# A nanobody against a Rhodoblastus DUF2019 protein

The starting design is a nanobody that lies across a mostly helical face of its target, a DUF2019 domain-containing protein from an unclassified *Rhodoblastus*.

Target sequence: MVIKWSQLVIPDLVQEFKQSAMTYYSACDDENFRKQKVKVKHTNKIIEALDCFGAEGRLALVPLLDDPDQGIRVVAAAFLLKRFPEQAIAALEEVRKGPTYFPRMDAWSFLDSYAKGKWCR

Starting nanobody: QVQLVESGGGLVQAGGSLRLSCAASGSISSIYKVGWYRQAPGKQRDFLAVIDDEGNTDYADSVKGRFTISRDNAKNTAYLQMNSLKVEDTAVYYCAAGTEDNPFLYYWGQGTQVTVSS

Co-folded model of the target and the binder:
Amino acid sequence: MVIKWSQLVIPDLVQEFKQSAMTYYSACDDENFRKQKVKVKHTNKIIEALDCFGAEGRLALVPLLDDPDQGIRVVAAAFLLKRFPEQAIAALEEVRKGPTYFPRMDAWSFLDSYAKGKWCR
Amino acid sequence: QVQLVESGGGLVQAGGSLRLSCAASGSISSIYKVGWYRQAPGKQRDFLAVIDDEGNTDYADSVKGRFTISRDNAKNTAYLQMNSLKVEDTAVYYCAAGTEDNPFLYYWGQGTQVTVSS
């Protein structure tokens, strides 16, 4: 059996990260709880694979803080809070002030969890 | 696994009050946050309120001052107290819960209808 995520290079992992974030929020809108859970697991595995490259892995997500898709911005910011807090906080605050969809609630949750020291990934 | 069931919806006249409940089938102490949303026909789902495991809250501007979220960990239940209801509050109301180890993962209830008549 091939372990797909651990065999991908950084550009491929970033593309999979973007797709996973977009699909996650589409699943939220469709009330597809199974797919939500699957995409959360995929995102976590992609992050683990990126971390195998050391700091270069997480750094590759920084451009996603400016992605036109707010869902991509929120998920990228969540995993950049520890290393790039000023940029990640700014991205989350922007989304939190925006539309009333799931990205707004997630942006609130990550800002709150980070401020309390409960999110440090 | 957490499963959520909303209750307390119904028909109420404008200016009235309702209290919604969100009962969890799993241990609510493992649930980091609980949120309430609503969806009116033909509209997108709107965020209303969220409460974390320490009792900190946040509210959408549209309901701030009228709605209060609370939780009772002993009963595995979260509540949304809705006062000064308006016709515009007519919607299906949903609760959602996230766990401490995965803030992205929301477990959703089936929804409860709230209808505010003028």

Numbering is sequential along each chain, not by an antibody scheme, and residues belong to the nanobody unless marked as the target's. Every structure and outcome here is computed, with no assay behind it.

CDR3 sets Phe104 among target Tyr24, Val40, Val75, Phe79 and Phe110. Framework residues Tyr37 and Phe47 cover target Met105, while acidic CDR2 faces target Asp112, Lys116 and Lys118. Each variant is compared with the working design, the best so far, and its substitutions are carried forward only if it improves on that design.

## The CDR3 aromatics and CDR2

Changing phenylalanine 104 to isoleucine and tyrosine 106 to glycine together is predicted to weaken binding. Phe104 sits in its hydrophobic cluster, while Tyr106 packs on target Met105 and hydrogen-bonds to target Asp106. The variant has no reliable pose, and neither substitution can be blamed alone.

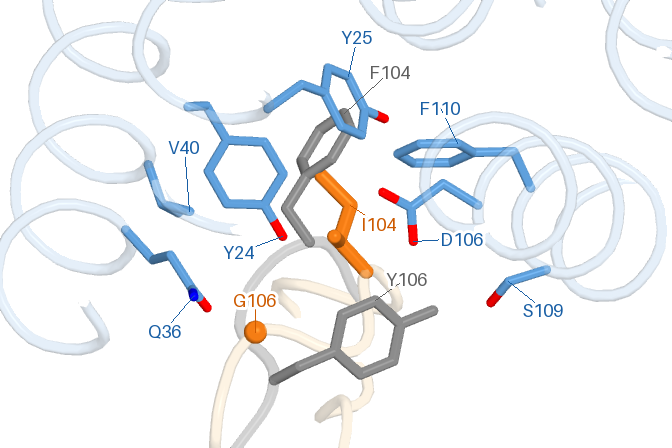
Phenylalanine 104 to isoleucine and tyrosine 106 to glycine near target Tyr24, Asp106 and Phe110, with old side chains gray, new ones orange and target residues blue. Dashes in these pictures mark polar contacts in a single prediction; only those that persist from model to model count as bonds in the text.

Aspartate 53 to alanine, in CDR2, leaves predicted binding about the same. Alanine cannot keep the salt bridge to target Lys118, which suggests that this pairing is dispensable here, although the variant's placement is uncertain.

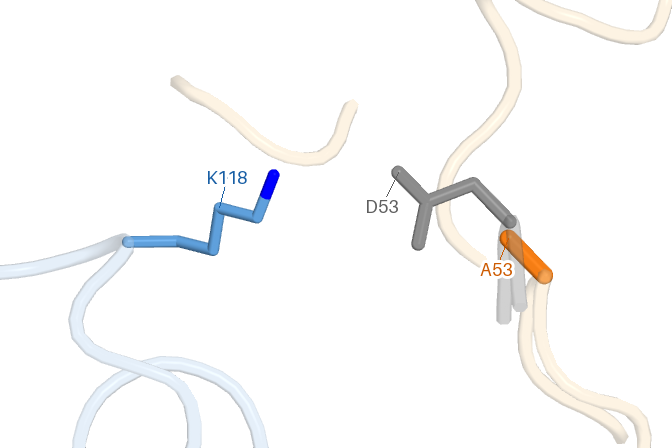
Aspartate 53 to alanine beside target Lys118.

With phenylalanine 104 to leucine, predicted binding hardly changes. Leucine may be hydrophobic enough to stand in for the ring among target Val40, Phe79 and Phe110, but the model is too unsure to show its contacts.

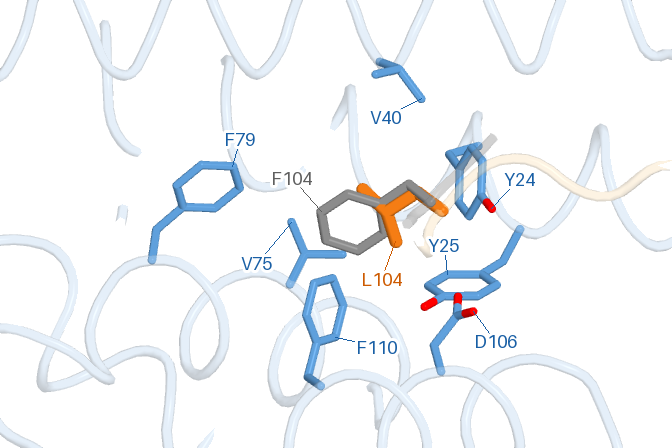
Phenylalanine 104 to leucine among target Tyr24, Val40, Phe79 and Phe110.

Tyrosine 106 to asparagine also makes little difference to predicted binding. The ring against target Met105 goes, though an amide could in principle still hydrogen-bond to target Asp106. No dependable pose is available to check this.

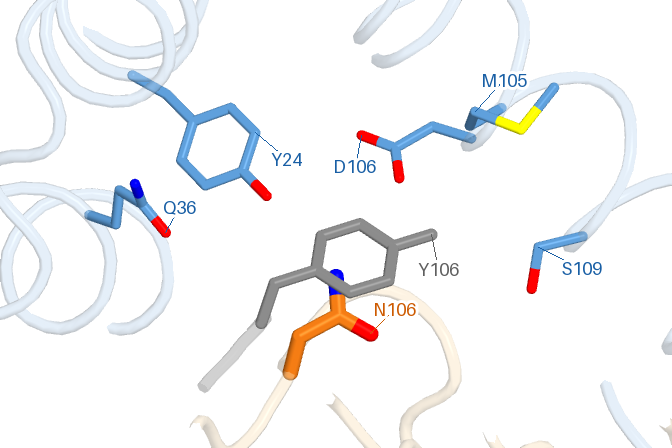
Tyrosine 106 to asparagine near target Met105 and Asp106.

Asparagine 56 to glutamate is predicted to leave binding much as it is. This CDR2 asparagine only grazes target Lys116, and glutamate finds no lasting partner. A nearby opposite charge does not guarantee a salt bridge.

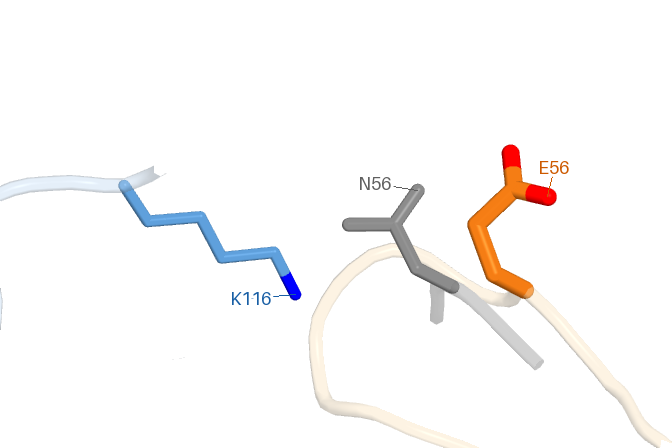
Asparagine 56 to glutamate near target Lys116.

Aspartate 52 to serine is predicted to strengthen binding, and this variant becomes the working design. The CDR2 aspartate pairs with target Lys116 but lies close to the like charge of target Asp112. Serine packs on target Trp108 instead, and Asp58 gains a salt bridge to target Arg104, while Asp53 loses its bridge to target Lys118. Relieving the repulsion with a small neutral residue probably outweighs the lost pairings.

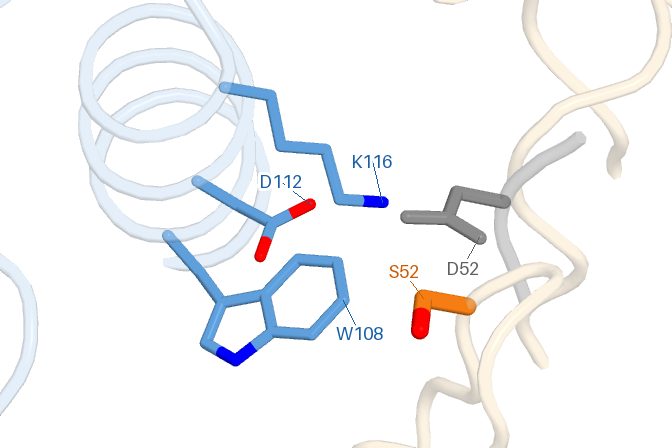
Aspartate 52 to serine near target Trp108, Asp112 and Lys116.

Serine 52 to threonine is predicted to weaken binding. Both residues pack on target Trp108, but Asp58 now loses target Arg104, and the Phe104 backbone loses its hydrogen bond to target Tyr24. The extra methyl group may shift the nanobody, suggesting that size matters here as well as charge.

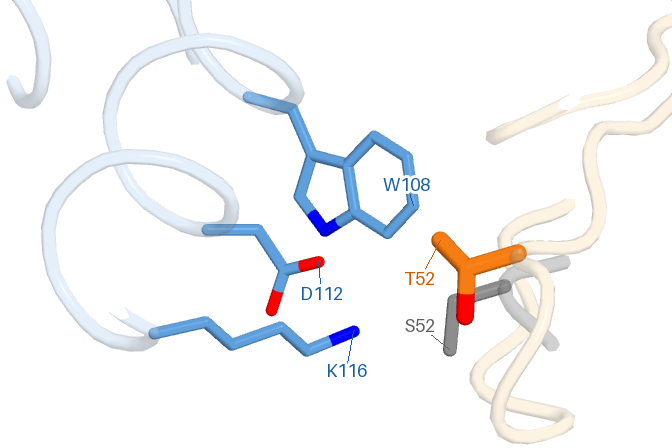
Serine 52 to threonine near target Trp108, Asp112 and Lys116.

## Around target Met105 and Trp108

Combining lysine 33 to arginine, in CDR1, with phenylalanine 104 to tyrosine is predicted to weaken binding. Arginine keeps a hydrogen bond to target Ser109 but trades packing on target Met105 for target Trp108. Tyrosine loses contact with target Val75 and Phe79, along with the backbone hydrogen bonds at position 104. Its hydroxyl may suit the hydrophobic cluster poorly, but either substitution could be responsible.

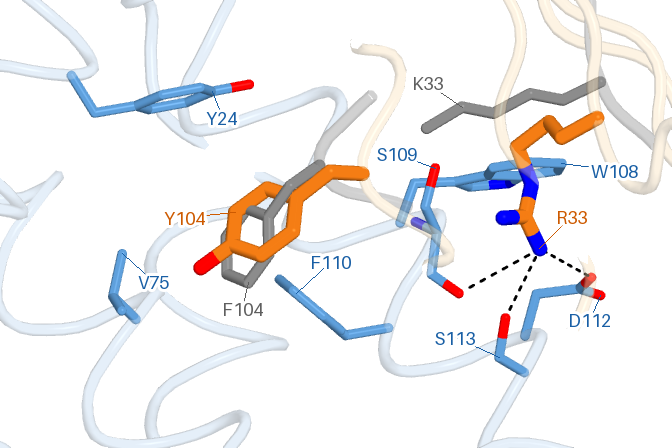
Lysine 33 to arginine and phenylalanine 104 to tyrosine near target Tyr24, Val75, Trp108 and Ser109.

Predicted binding weakens with aspartate 58 to glutamine. This CDR2 aspartate packs on target Trp108 and pairs with target Arg104. A neutral amide cannot form that salt bridge, and the variant has no trustworthy pose.

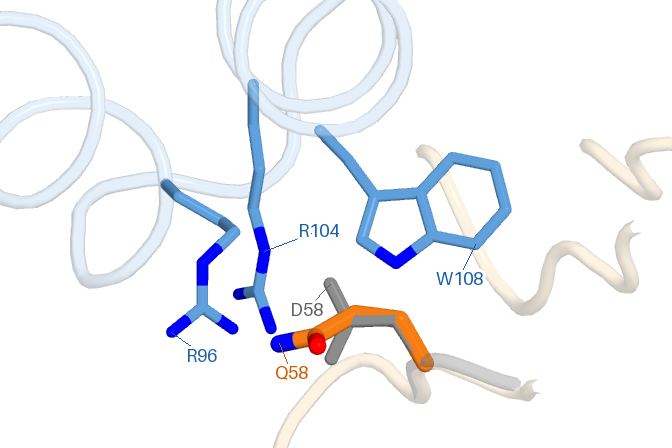
Aspartate 58 to glutamine, laid onto the earlier design's pose, near target Arg96, Arg104 and Trp108.

Aspartate 58 to asparagine is predicted to weaken binding greatly, again without a secure pose. Asparagine nearly matches aspartate in shape, so the two amide variants together point to the negative charge as what counts beside target Arg104.

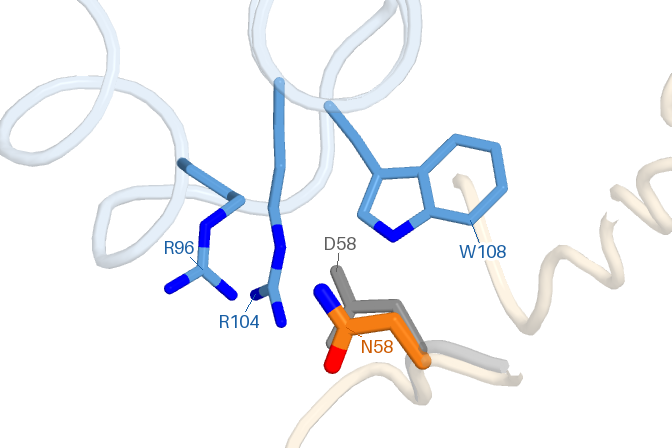
Aspartate 58 to asparagine, laid onto the earlier design's pose, near target Arg96, Arg104 and Trp108.

Tyrosine 106 to isoleucine is predicted to weaken binding. Isoleucine packs on target Lys37, giving up target Met105 and the hydrogen bond to target Asp106. The Asp58 salt bridge also disappears. Since asparagine was tolerated earlier, this position may need a polar group more than a ring.

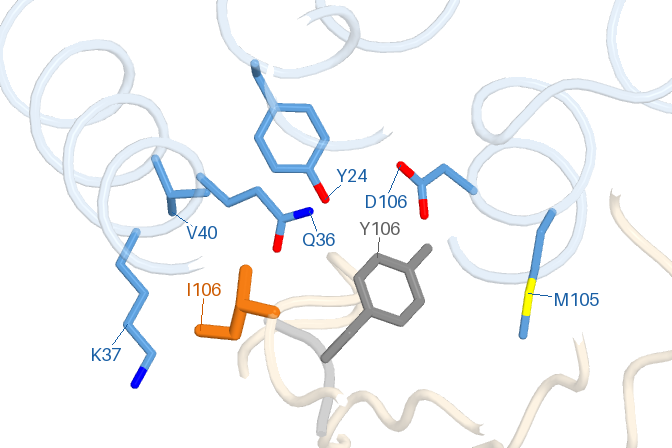
Tyrosine 106 to isoleucine near target Lys37, Met105 and Asp106.

Glycine 35 to glutamate, in CDR1, gives weaker predicted binding. Glycine just brushes target Met105, and glutamate makes only glancing contact with it and target Ser109. Lys33 and Tyr106 both lose their packing on that methionine. An unpaired charge probably disturbs this hydrophobic patch, despite new salt bridges elsewhere to target Lys118.

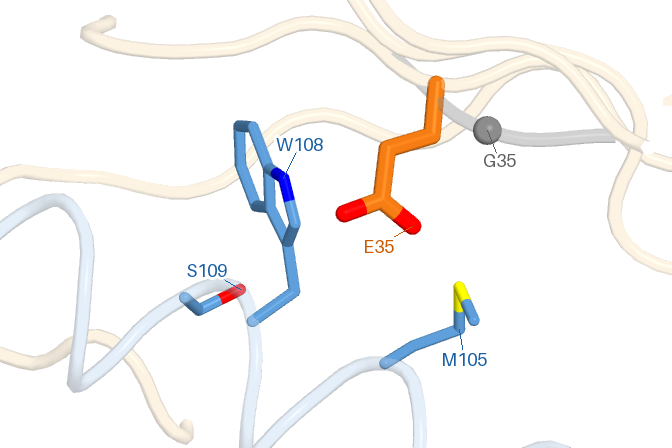
Glycine 35 to glutamate near target Met105, Trp108 and Ser109.

## The lysine edge and CDR3

Aspartate 53 to tyrosine is predicted to weaken binding. In the working design the aspartate pairs with target Lys116, whereas tyrosine holds no stable contact. Glu54 also loses that lysine, and framework Arg45 loses target Glu31. Alanine was tolerated in the starting design, so bulk may matter here in addition to lost charge.

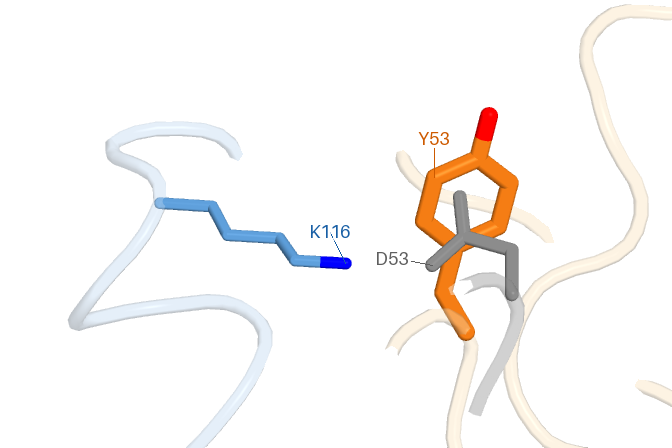
Aspartate 53 to tyrosine near target Lys116.

Proline 103 to leucine, in CDR3, is predicted to strengthen binding and is carried forward. Both side chains pack on target Phe110 and Trp119, so the local partners do not explain the gain. Leucine may fit those rings better or free the loop backbone. Farther away, Arg45 gains a salt bridge and a hydrogen bond with target Asp29.

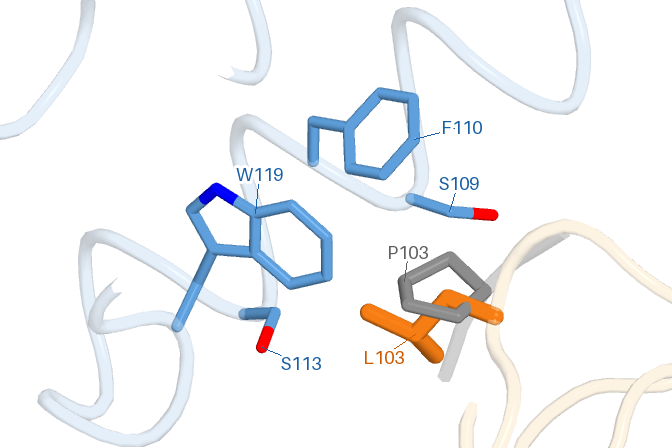
Proline 103 to leucine beside target Phe110 and Trp119.

Tyrosine 106 to arginine is predicted to weaken binding. Arginine forms a salt bridge with target Asp106 and keeps contact with target Gln36 and Phe102. However, it gives up tyrosine's packing on target Met105 and its hydrogen bonds to target Asp106. The new ion pair apparently does not repay those losses.

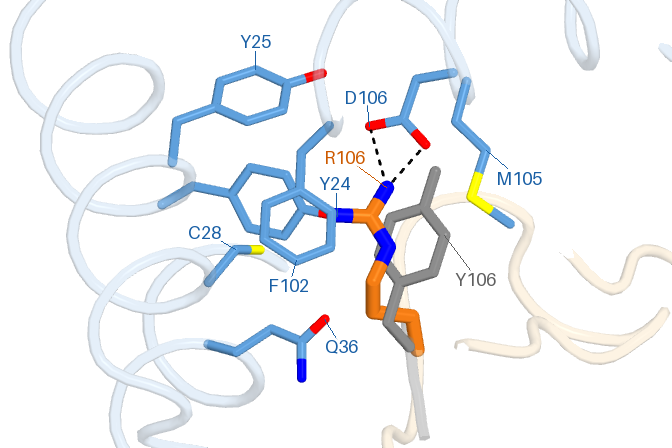
Tyrosine 106 to arginine near target Gln36, Phe102, Met105 and Asp106.

Glutamate 100 to valine, in CDR3, has little effect on predicted binding. The salt bridge to target Lys118 goes and valine makes no consistent contact, again suggesting that pairing with this lysine contributes little.

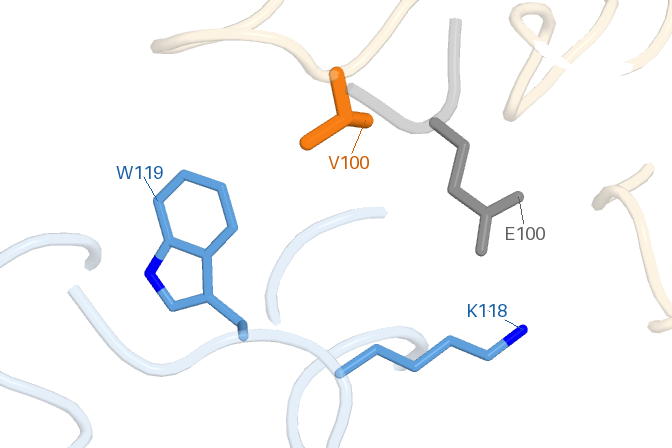
Glutamate 100 to valine near target Lys118 and Trp119.

Lysine 33 to tyrosine together with tyrosine 106 to arginine is predicted to strengthen binding, and both join the working design. Tyr33 keeps lysine's packing on target Met105 and Ser109 but drops its hydrogen bond to that serine and its salt bridge to target Asp106. Arg106 pairs with that aspartate and hydrogen-bonds to target Tyr24, while Tyr37 regains target Met105.

Arginine alone was unfavorable in the same background, so Tyr33 makes the difference between those two variants. It may cover the methionine better while removing a positive charge that competes for target Asp106. Tyr33 is never tested without Arg106.

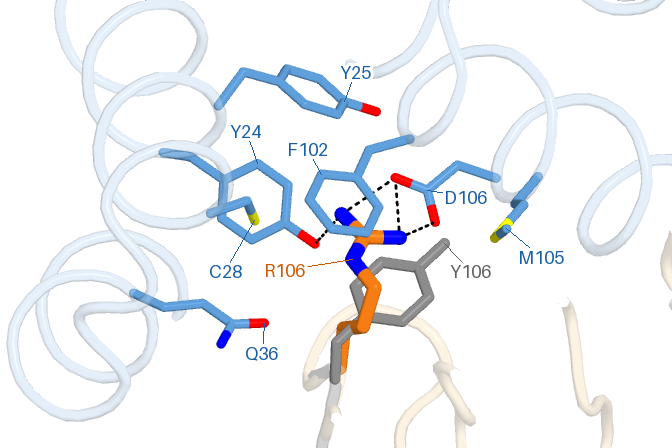
Tyrosine 106 to arginine, one of this variant's two substitutions, near target Tyr24, Gln36, Phe102 and Asp106.

## What the target wants from a binder

The best design overall carries Tyr33, Ser52, Leu103 and Arg106. It is predicted to bind far more strongly than the starting design, with a confidently modelled interface.

Final nanobody: QVQLVESGGGLVQAGGSLRLSCAASGSISSIYYVGWYRQAPGKQRDFLAVISDEGNTDYADSVKGRFTISRDNAKNTAYLQMNSLKVEDTAVYYCAAGTEDNLFLRYWGQGTQVTVSS

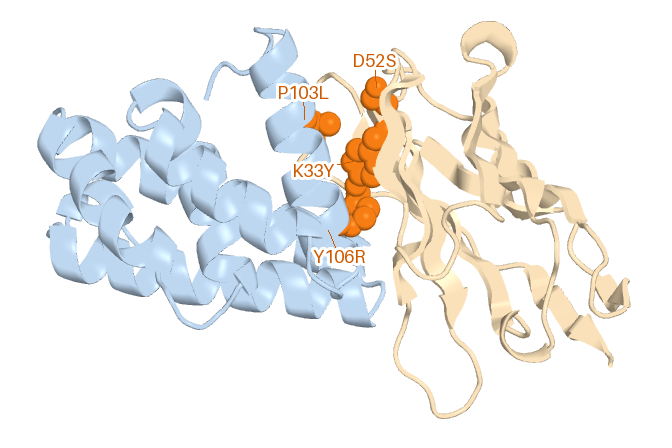
The whole final complex, with the target pale blue, the nanobody pale orange and the side chains that differ from the start as orange spheres.

The predictions favor a hydrophobic center. Leu103 lies against target Phe110 and Trp119, Phe104 sits among target Val40, Phe79 and Phe110, and the aromatics Tyr33, Tyr37 and Phe47 cover target Met105.

Around that center, they favor an acid at position 58, facing target Arg96 and Arg104, and a small neutral residue at 52, between target Trp108 and Asp112. Position 106 appears to want a polar partner for target Asp106, with arginine favored only alongside Tyr33. Individual salt bridges to target Lys118 seem optional.

The predictions argue against aspartate or threonine at 52, neutral amides at 58, glutamate at 35, tyrosine at 53 and isoleucine at 106.